The target is a CARD domain-containing protein from the fish group Characoidei. The site on it is a largely helical surface, edged by loops, where hydrophobic side chains lie among polar and acidic ones.

Target sequence: LSADELSKVRLELIARVSEAVLKDVIDGLRSSNPPVLTGREANQILQANQVQEDRVGQLVDMVYNKGDVASVLMISILEQKDKHLTEKLDPEVKMNFKLQNNIFPC

The binder is an antibody Fv, which starts as: VH: EVQLVQSGAELKKPGESLKISCKASGYSFTVLAIVWVRQMPGEGLEWMGSISPILNLIRYSLSFEGRVTFSVDKSTTTAYLQWSSLKVSDSAIYYCARVKPLPGLGLALDPWGQGTLVTVSS VL: DIVMTQSPSSLSASVGDRVTITCRASQSSFWGQNWYQQKPGKAPKVLIYAASRLASGIPSRFSGSGSGSHFTLTISSLQPEDFATYYCQEVQSLLHWTFGQGTKVEIK

Predicted structure:
Amino acid sequence: LSADELSKVRLELIARVSEAVLKDVIDGLRSSNPPVLTGREANQILQANQVQEDRVGQLVDMVYNKGDVASVLMISILEQKDKHLTEKLDPEVKMNFKLQNNIFPC
Amino acid sequence: EVQLVQSGAELKKPGESLKISCKASGYSFTVLAIVWVRQMPGEGLEWMGSISPILNLIRYSLSFEGRVTFSVDKSTTTAYLQWSSLKVSDSAIYYCARVKPLPGLGLALDPWGQGTLVTVSS
Amino acid sequence: DIVMTQSPSSLSASVGDRVTITCRASQSSFWGQNWYQQKPGKAPKVLIYAASRLASGIPSRFSGSGSGSHFTLTISSLQPEDFATYYCQEVQSLLHWTFGQGTKVEIK
Repeated sequence: LSADELSKVRLELIARVSEAVLKDVIDGLRSSNPPVLTGREANQILQANQVQEDRVGQLVDMVYNKGDVASVLMISILEQKDKHLTEKLDPEVKMNFKLQNNIFPC
Repeated sequence: EVQLVQSGAELKKPGESLKISCKASGYSFTVLAIVWVRQMPGEGLEWMGSISPILNLIRYSLSFEGRVTFSVDKSTTTAYLQWSSLKVSDSAIYYCARVKPLPGLGLALDPWGQGTLVTVSS
Repeated sequence: DIVMTQSPSSLSASVGDRVTITCRASQSSFWGQNWYQQKPGKAPKVLIYAASRLASGIPSRFSGSGSGSHFTLTISSLQPEDFATYYCQEVQSLLHWTFGQGTKVEIK
């Protein structure tokens, strides 16, 4: 996945993920067993910048770098919290979302 | 090798309860969801529902909600499918399958268990 | 619930034929459609995921195409081992899956 492709995913999610949904997703990723995000990682996302768009961008970057399982879980929680969100994502964006190293054995 | 091994065939009477199992091995069981699928004799595949241990979520299809129960035992890496009161129309093969994330945000069912034949006759 | 309509319900073909099976979902989904093959007495096996991606170990004569709510599976040159039943499947979410009714491919 190129830097341009990652930027497209970030832009689509930034445009559609609300502050409430962001917090719910982070909570879901922290409360999974095993956790996808640590408490430290969640704090970095929420506190690194005060701008909502940068928080969503950092969430996407961090989860993407954790691999396909983490990415699928993020999207699945997003769907639970805003069932229409993923219906609005550009299919080309989805096709360019690539596997990186998984932090979960599978 | 990732495997799902299901419990053996069952012969039951209407009104009896039943719990069948799906033992998983070769992967981190709690991370990936399990799907249950029914196939009635000579018919197609029918999604019954799904269970995700990592998300602590269960979803049943409308046709099966209230009729079956899914559960997992994390210590034995086993998923279960249960009926409280079987009907003759429950006679079918029941499969479990693992939800596998794939490149490009793909999701598929891989692998599948070998199936459990349930026969309910009066 | 999503309705999946697979066409045809059965077909007869000869070895070497090009076979096309179509599937239409009543709604599109983010996760797209998969295709599975099932032989008598066996569990299904995934052939295609995310509409067009070939699963590991599946011969290249199988291909998938389509987007939105309309998808096709093509077998470019049918082989003896390809006589089976094929199912499309739409993935609405991690926990919500829907199969088409199946297409039986038989020897002519």

Numbering is sequential along each chain, and binder residues are marked VH or VL. The target's site comprises S31, D68, V69, V72, L73, I75, S76, I77, E79, Q80, T86 and V93 in helices, with S32, N33, P34 and L89 in loops. Each variant is built from and compared with the best design so far, called the template. All structures and outcomes here are computed, and none has been confirmed by experiment.

Problem: In CDR-H3, VH P101 rests against target D68, V69 and V72, while VH G104 shares a backbone hydrogen bond with target F97. Is VH P101R+G104T predicted to weaken or strengthen the binder's grip?

Solution: To weaken it greatly, so the template stays. The variant cannot be placed reliably, which leaves its contacts unknown. Arginine may suit the two valines poorly despite the nearby aspartate, or threonine may resist a backbone shape that glycine allows.

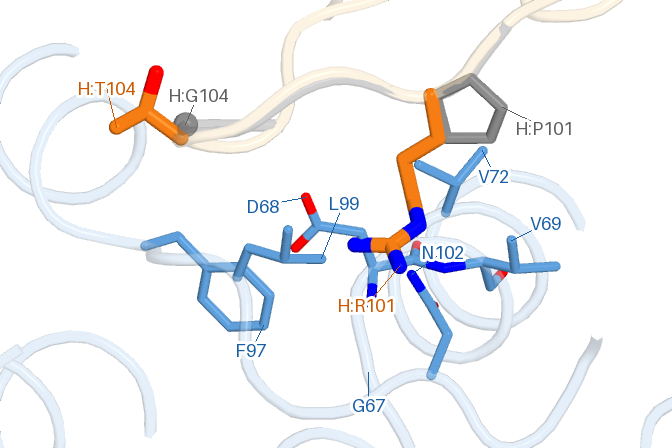
VH P101R+G104T is laid onto the template's pose near target D68, V69, V72 and F97, with old side chains gray, new ones orange and target residues blue. Dashes in these pictures mark polar contacts in a single prediction; a bond that most other predictions lack is treated as absent in the text.

Problem: VH S28, in CDR-H1, only grazes target P105. Is the VH S28R variant likely to gain or lose affinity?

Solution: It is predicted to lose a great deal, and no dependable binding arrangement emerges. Arginine adds bulk and charge, but the serine's faint contact does not explain so large an effect.

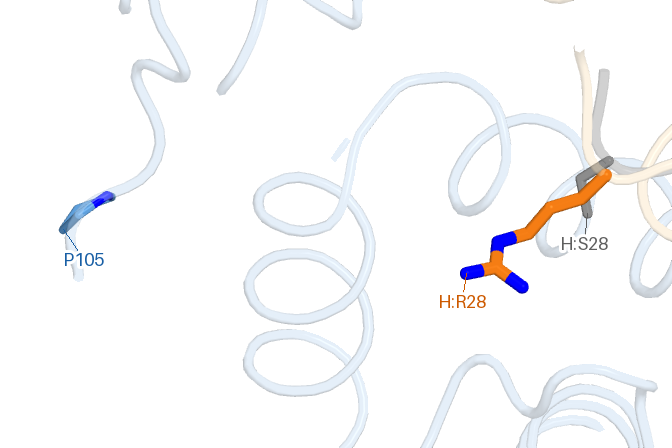
VH S28R is shown beside target P105.

Problem: In CDR-H2, VH I54 touches target S32 and L73, and VH L55 touches target L73 and I77. Does VH I54W+L55R weaken the interaction?

Solution: Yes, the predicted interaction is far weaker, and the binder's position becomes uncertain. Target L73 and I77 offer a greasy patch that tryptophan might crowd and a charged arginine might cover poorly. Either mutation could be responsible.

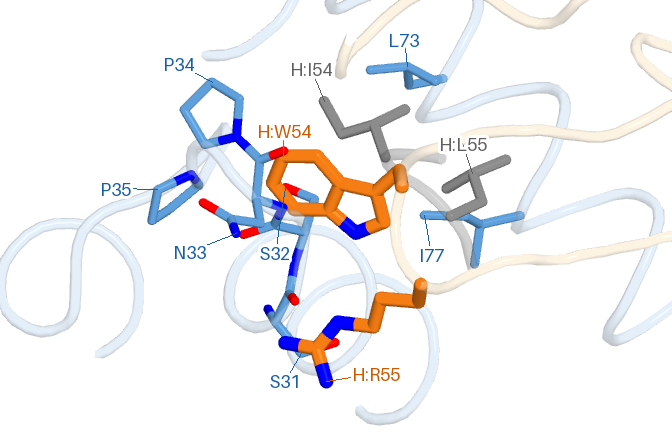
VH I54W+L55R is laid onto the template's pose near target S32, N33, L73 and I77.

Problem: VH L105, in CDR-H3, nestles among target S71, V72, K94 and F97, and VL L94, in CDR-L3, meets target S76. Is binding preserved in VH L105K + VL L94I?

Solution: No, predicted binding is sharply reduced, with no trustworthy complex to inspect. Lysine plausibly pays for bringing a charge close to hydrophobic residues and target K94, although the milder VL mutation cannot be cleared.

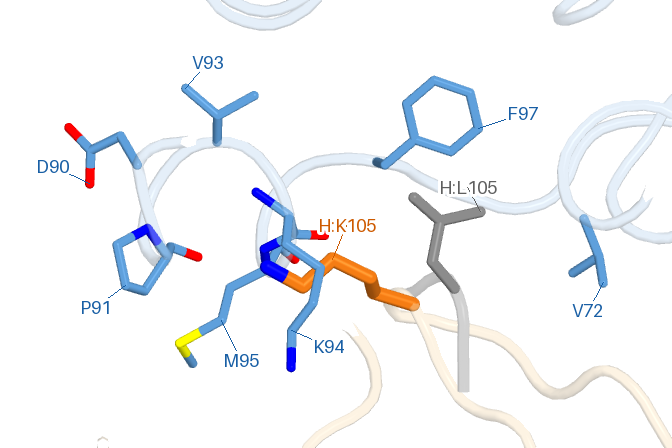
VH L105K is laid onto the template's pose near target V72, K94 and F97.

Problem: VH I54 lies against target S32 and L73, and VL L94 against target S76. Which direction does binding move with VH I54V + VL L94K?

Solution: Steeply downward in the prediction, and the new contacts are unresolved. Valine shortens one hydrophobic side chain while lysine replaces another with a charge, so the fit may suffer in either place.

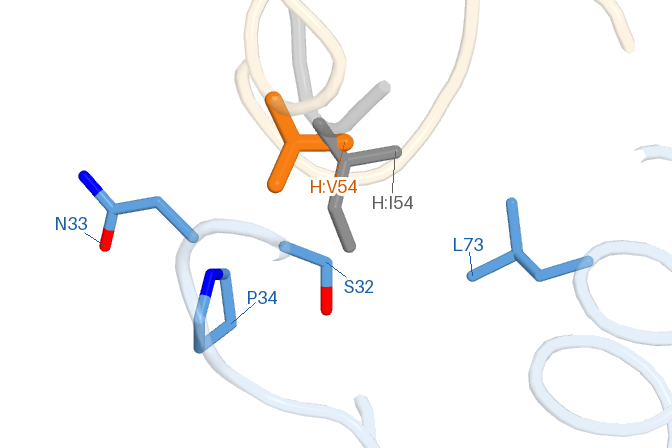
VH I54V is laid onto the template's pose near target S32, N33, P34 and L73.

Problem: In CDR-L1, VL F30 contacts target I75, T86, L89 and K94, with a backbone hydrogen bond to that lysine. VL W31 covers target V72, I75 and E79 and hydrogen-bonds to the glutamate. Is VL F30E+W31Q an improvement over the template?

Solution: No, it is a large predicted step backward, without a settled docking position. Two aromatic rings give way to polar side chains, probably uncovering the hydrophobic surface around target I75. The added negative charge may also sit poorly near target E79.

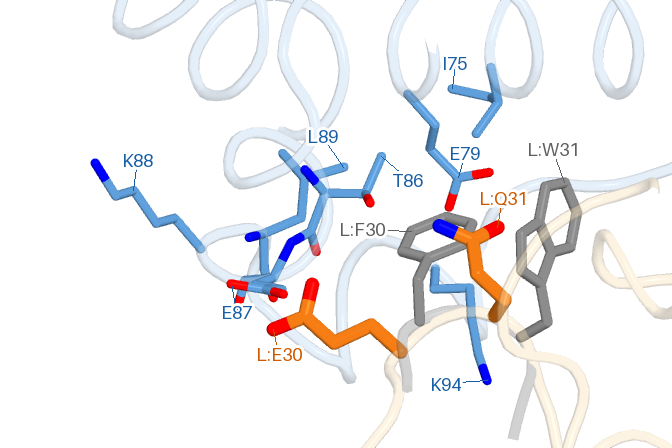
VL F30E+W31Q is laid onto the template's pose near target I75, E79, T86, L89 and K94.

Problem: VH P103, in CDR-H3, leans on target L99, while VL Q92, in CDR-L3, just brushes target E79. Does VH P103N + VL Q92N weaken or strengthen the grip?

Solution: It greatly weakens the modelled grip and leaves the geometry in doubt. Proline supplies both a nonpolar ring and a restrained backbone, and losing these may matter, but the VL mutation could contribute too.

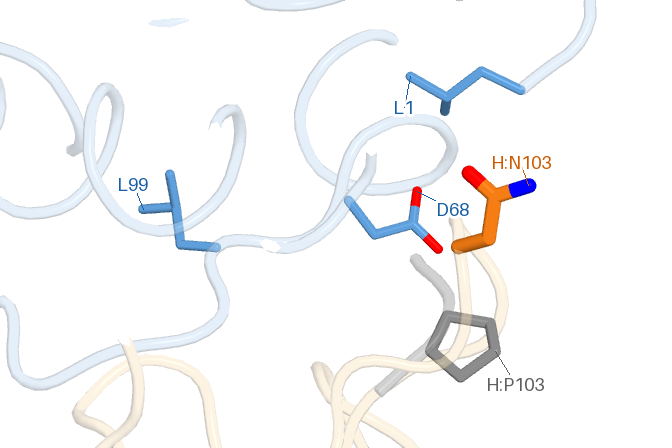
VH P103N is shown with target L1, D68 and L99.

Problem: VH G104 bonds backbone to backbone with target F97, and VH L105 contacts target S71, V72, K94 and F97. Is VH G104E+L105K likely to gain or lose affinity?

Solution: A heavy loss is expected, and no reliable placement is found. Adjacent charged residues may be costly to bury against this partly hydrophobic surface, and replacing glycine may also distort the loop.

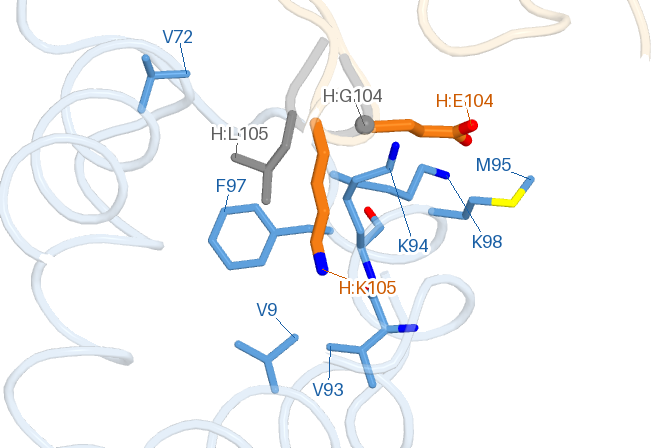
VH G104E+L105K is laid onto the template's pose near target V72, K94, F97 and K98.

Problem: VH L105 sits among target S71, V72, K94 and F97, and VL L94 adjoins target S76. Does VH L105R + VL L94F weaken the interaction?

Solution: Yes, the computed interaction is much weaker and its structure uncertain. Arginine, like lysine, may be a poor substitute for leucine here. Each of these charged replacements comes with another mutation, however, so that reading remains an inference.

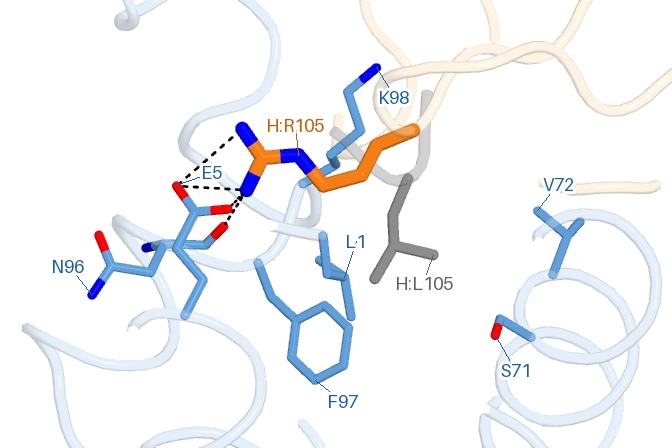
VH L105R is shown with target S71, V72, F97 and K98.

Problem: In CDR-H1, VH Y27 has no lasting contact with the target, and VH L32 touches target V69. Is binding preserved in VH Y27F+L32F?

Solution: No, predicted binding drops severely, and the contacts cannot be read. A ring at VH 32 might be too bulky, or the lost hydroxyl at VH 27 might help support the loop.

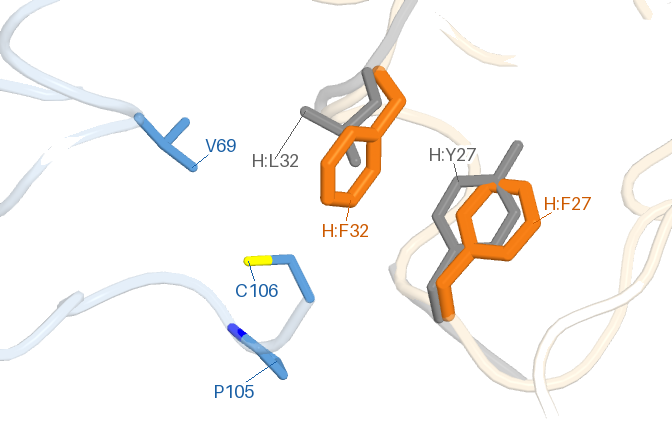
VH Y27F+L32F is laid onto the template's pose near target V69, P105 and C106.

Problem: VH P101 contacts target D68, V69 and V72, while VL F30 contacts target I75, T86, L89 and K94. Which direction does binding move with VH P101L + VL F30W?

Solution: Upward in the prediction, and this variant becomes the template. VH L101 keeps the proline's partners. VL W30 keeps those of the phenylalanine, reaches target P91 and hydrogen-bonds to the backbone of target D90.

The binder also shifts. Backbone hydrogen bonds form from VH I54 to target N33 and from VL W31 to target K94, and VH L105 trades target S71 for D68. VH L32 leaves target V69, and VH I54 leaves target S32.

Unlike the arginine and glutamate tried at these positions, both replacements preserve hydrophobic character, and tryptophan adds a broader ring with a hydrogen-bond donor. That may explain the gain, though neither mutation can be credited alone.

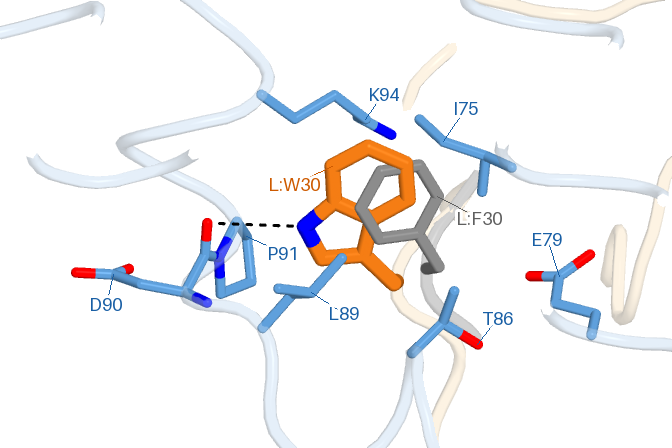
VL F30W is shown with target I75, T86, L89, D90, P91 and K94.

Problem: In CDR-L3, VL S93 skims target E79, and VL L94 rests on target S76. Is VL S93N+L94G an improvement over the template?

Solution: No, it is a major predicted setback, with no clear bound arrangement. Glycine removes the side chain that meets target S76 and may loosen the loop. The asparagine's share is unknown.

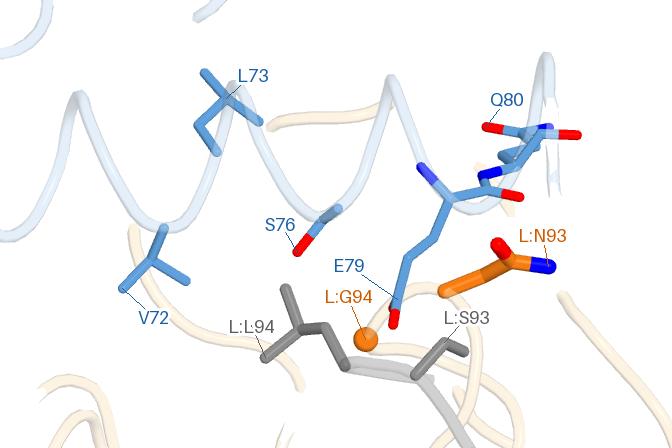
VL S93N+L94G is shown with target V72, L73, S76, E79 and Q80.

Problem: VH L102 and VH D110 lie in CDR-H3, and neither touches the target consistently. Does VH L102R+D110L weaken or strengthen the grip?

Solution: It strengthens the predicted grip, and both mutations join the template. Neither new residue holds a steady contact, but VH L101 now reaches target L99. An adjustment of loop shape is possible, although the contacts do not establish the cause.

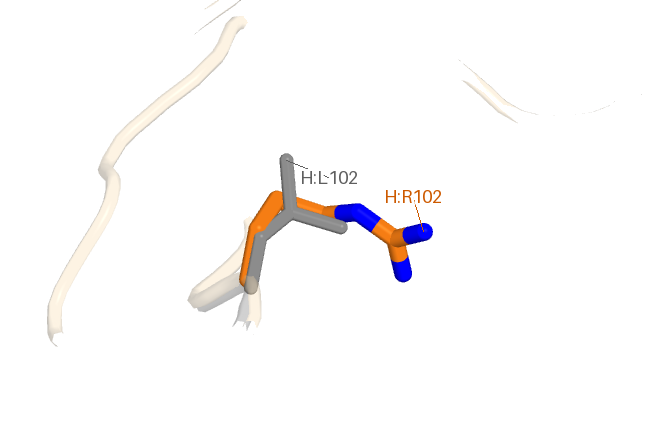
VH L102R is shown with no target residue close enough to draw.

Problem: VH I54 now shares a backbone hydrogen bond with target N33 and touches target L73, while VH L55 meets target L73 and I77. Is VH I54T+L55N likely to gain or lose affinity?

Solution: It is predicted to lose much of its affinity, and its placement is unreliable. The polar replacements probably cover target L73 and I77 poorly. Together with the earlier CDR-H2 variants, this suggests a preference for aliphatic side chains of about the original size.

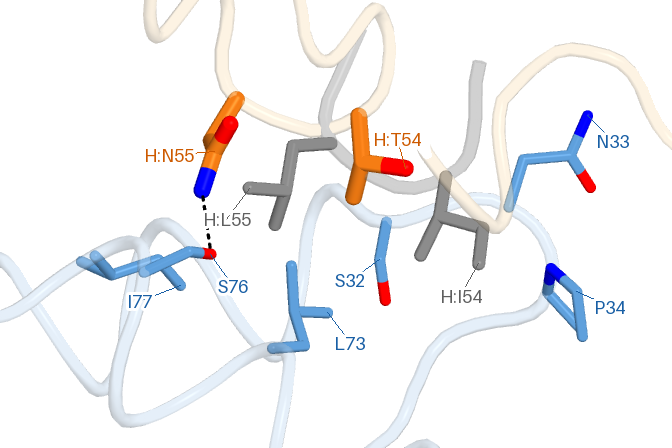
VH I54T+L55N is shown with target N33, L73, S76 and I77.

Problem: VH A108, in CDR-H3, makes no persistent contact with the target. Does VH A108I weaken the interaction?

Solution: No, the modelled interaction tightens, and the mutation is carried forward. Isoleucine also makes no persistent contact, and VL W31 loses its backbone hydrogen bond to target K94. The contacts therefore do not explain the gain, which might come from firmer packing within the antibody.

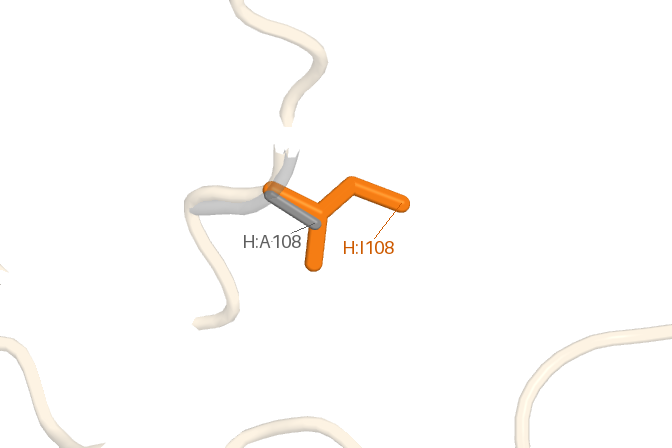
VH A108I is shown with the old binder laid onto the new pose and no target residue close enough to draw.

Problem: In the current template, VL W30 lies against target I75, T86, L89 and V93, and VL L94 touches target S76. Is binding preserved in VL W30D+L94V?

Solution: No, predicted binding is greatly reduced, and the template stays. No credible complex emerges. Aspartate, like glutamate earlier, probably cannot replace an aromatic ring on this mostly nonpolar patch, though shortening VL L94 may also hurt.

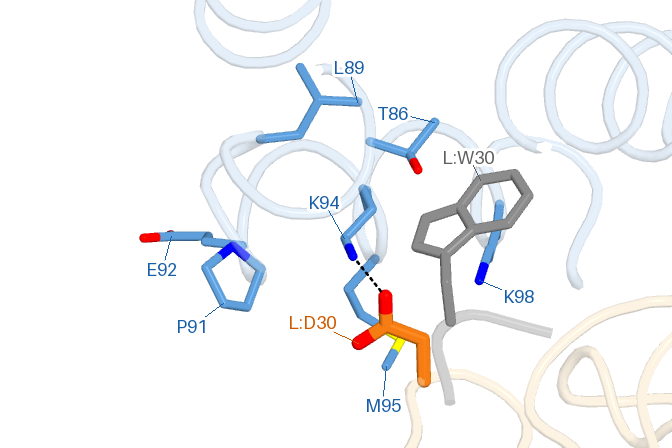
VL W30D is shown with target T86, L89, P91 and K94.

The best design overall carries VH P101L+L102R+A108I+D110L and VL F30W. It is predicted to bind far better than the starting design, and its interface is modelled with confidence.

Final sequence: VH: EVQLVQSGAELKKPGESLKISCKASGYSFTVLAIVWVRQMPGEGLEWMGSISPILNLIRYSLSFEGRVTFSVDKSTTTAYLQWSSLKVSDSAIYYCARVKLRPGLGLILLPWGQGTLVTVSS VL: DIVMTQSPSSLSASVGDRVTITCRASQSSWWGQNWYQQKPGKAPKVLIYAASRLASGIPSRFSGSGSGSHFTLTISSLQPEDFATYYCQEVQSLLHWTFGQGTKVEIK

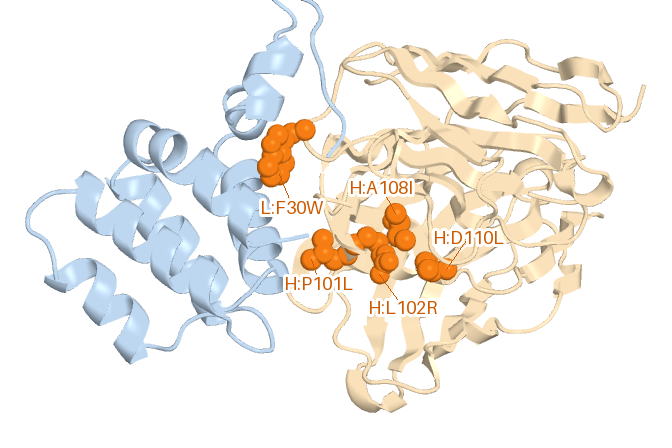
The final complex is shown with the target pale blue, the binder pale orange and the side chains that differ from the start as orange spheres.

The predictions favor a binder that covers this target's helical surface with hydrophobic side chains. Aromatic rings suit CDR-L1, where VL W30 covers target I75, T86, L89 and V93, and VL W31 covers target V72 and I75 while hydrogen-bonding to E79. Aliphatic residues carry the rest. VH L101 meets target D68, V69 and V72, while VH L32, I54 and L55 gather around target L73. VH I54 also bonds to the backbone of target N33, and VH L55 reaches target I77. VH L57 meets target Q80, and VL L94 meets target S76.

Away from direct contact, the predictions favor isoleucine at VH 108 and the pairing of arginine at VH 102 with leucine at VH 110. They disfavor arginine at VH 28, as well as variants that put charged or polar residues at VH 54, 55 or 101, or at VL 30 or 31. They also favor keeping VH L32, VL L94 and the stretch from VH P103 to L105, even though that stretch has no steady contact in the final model. Most of these cautions come from paired mutations, so they apply more firmly to the combinations than to any single position.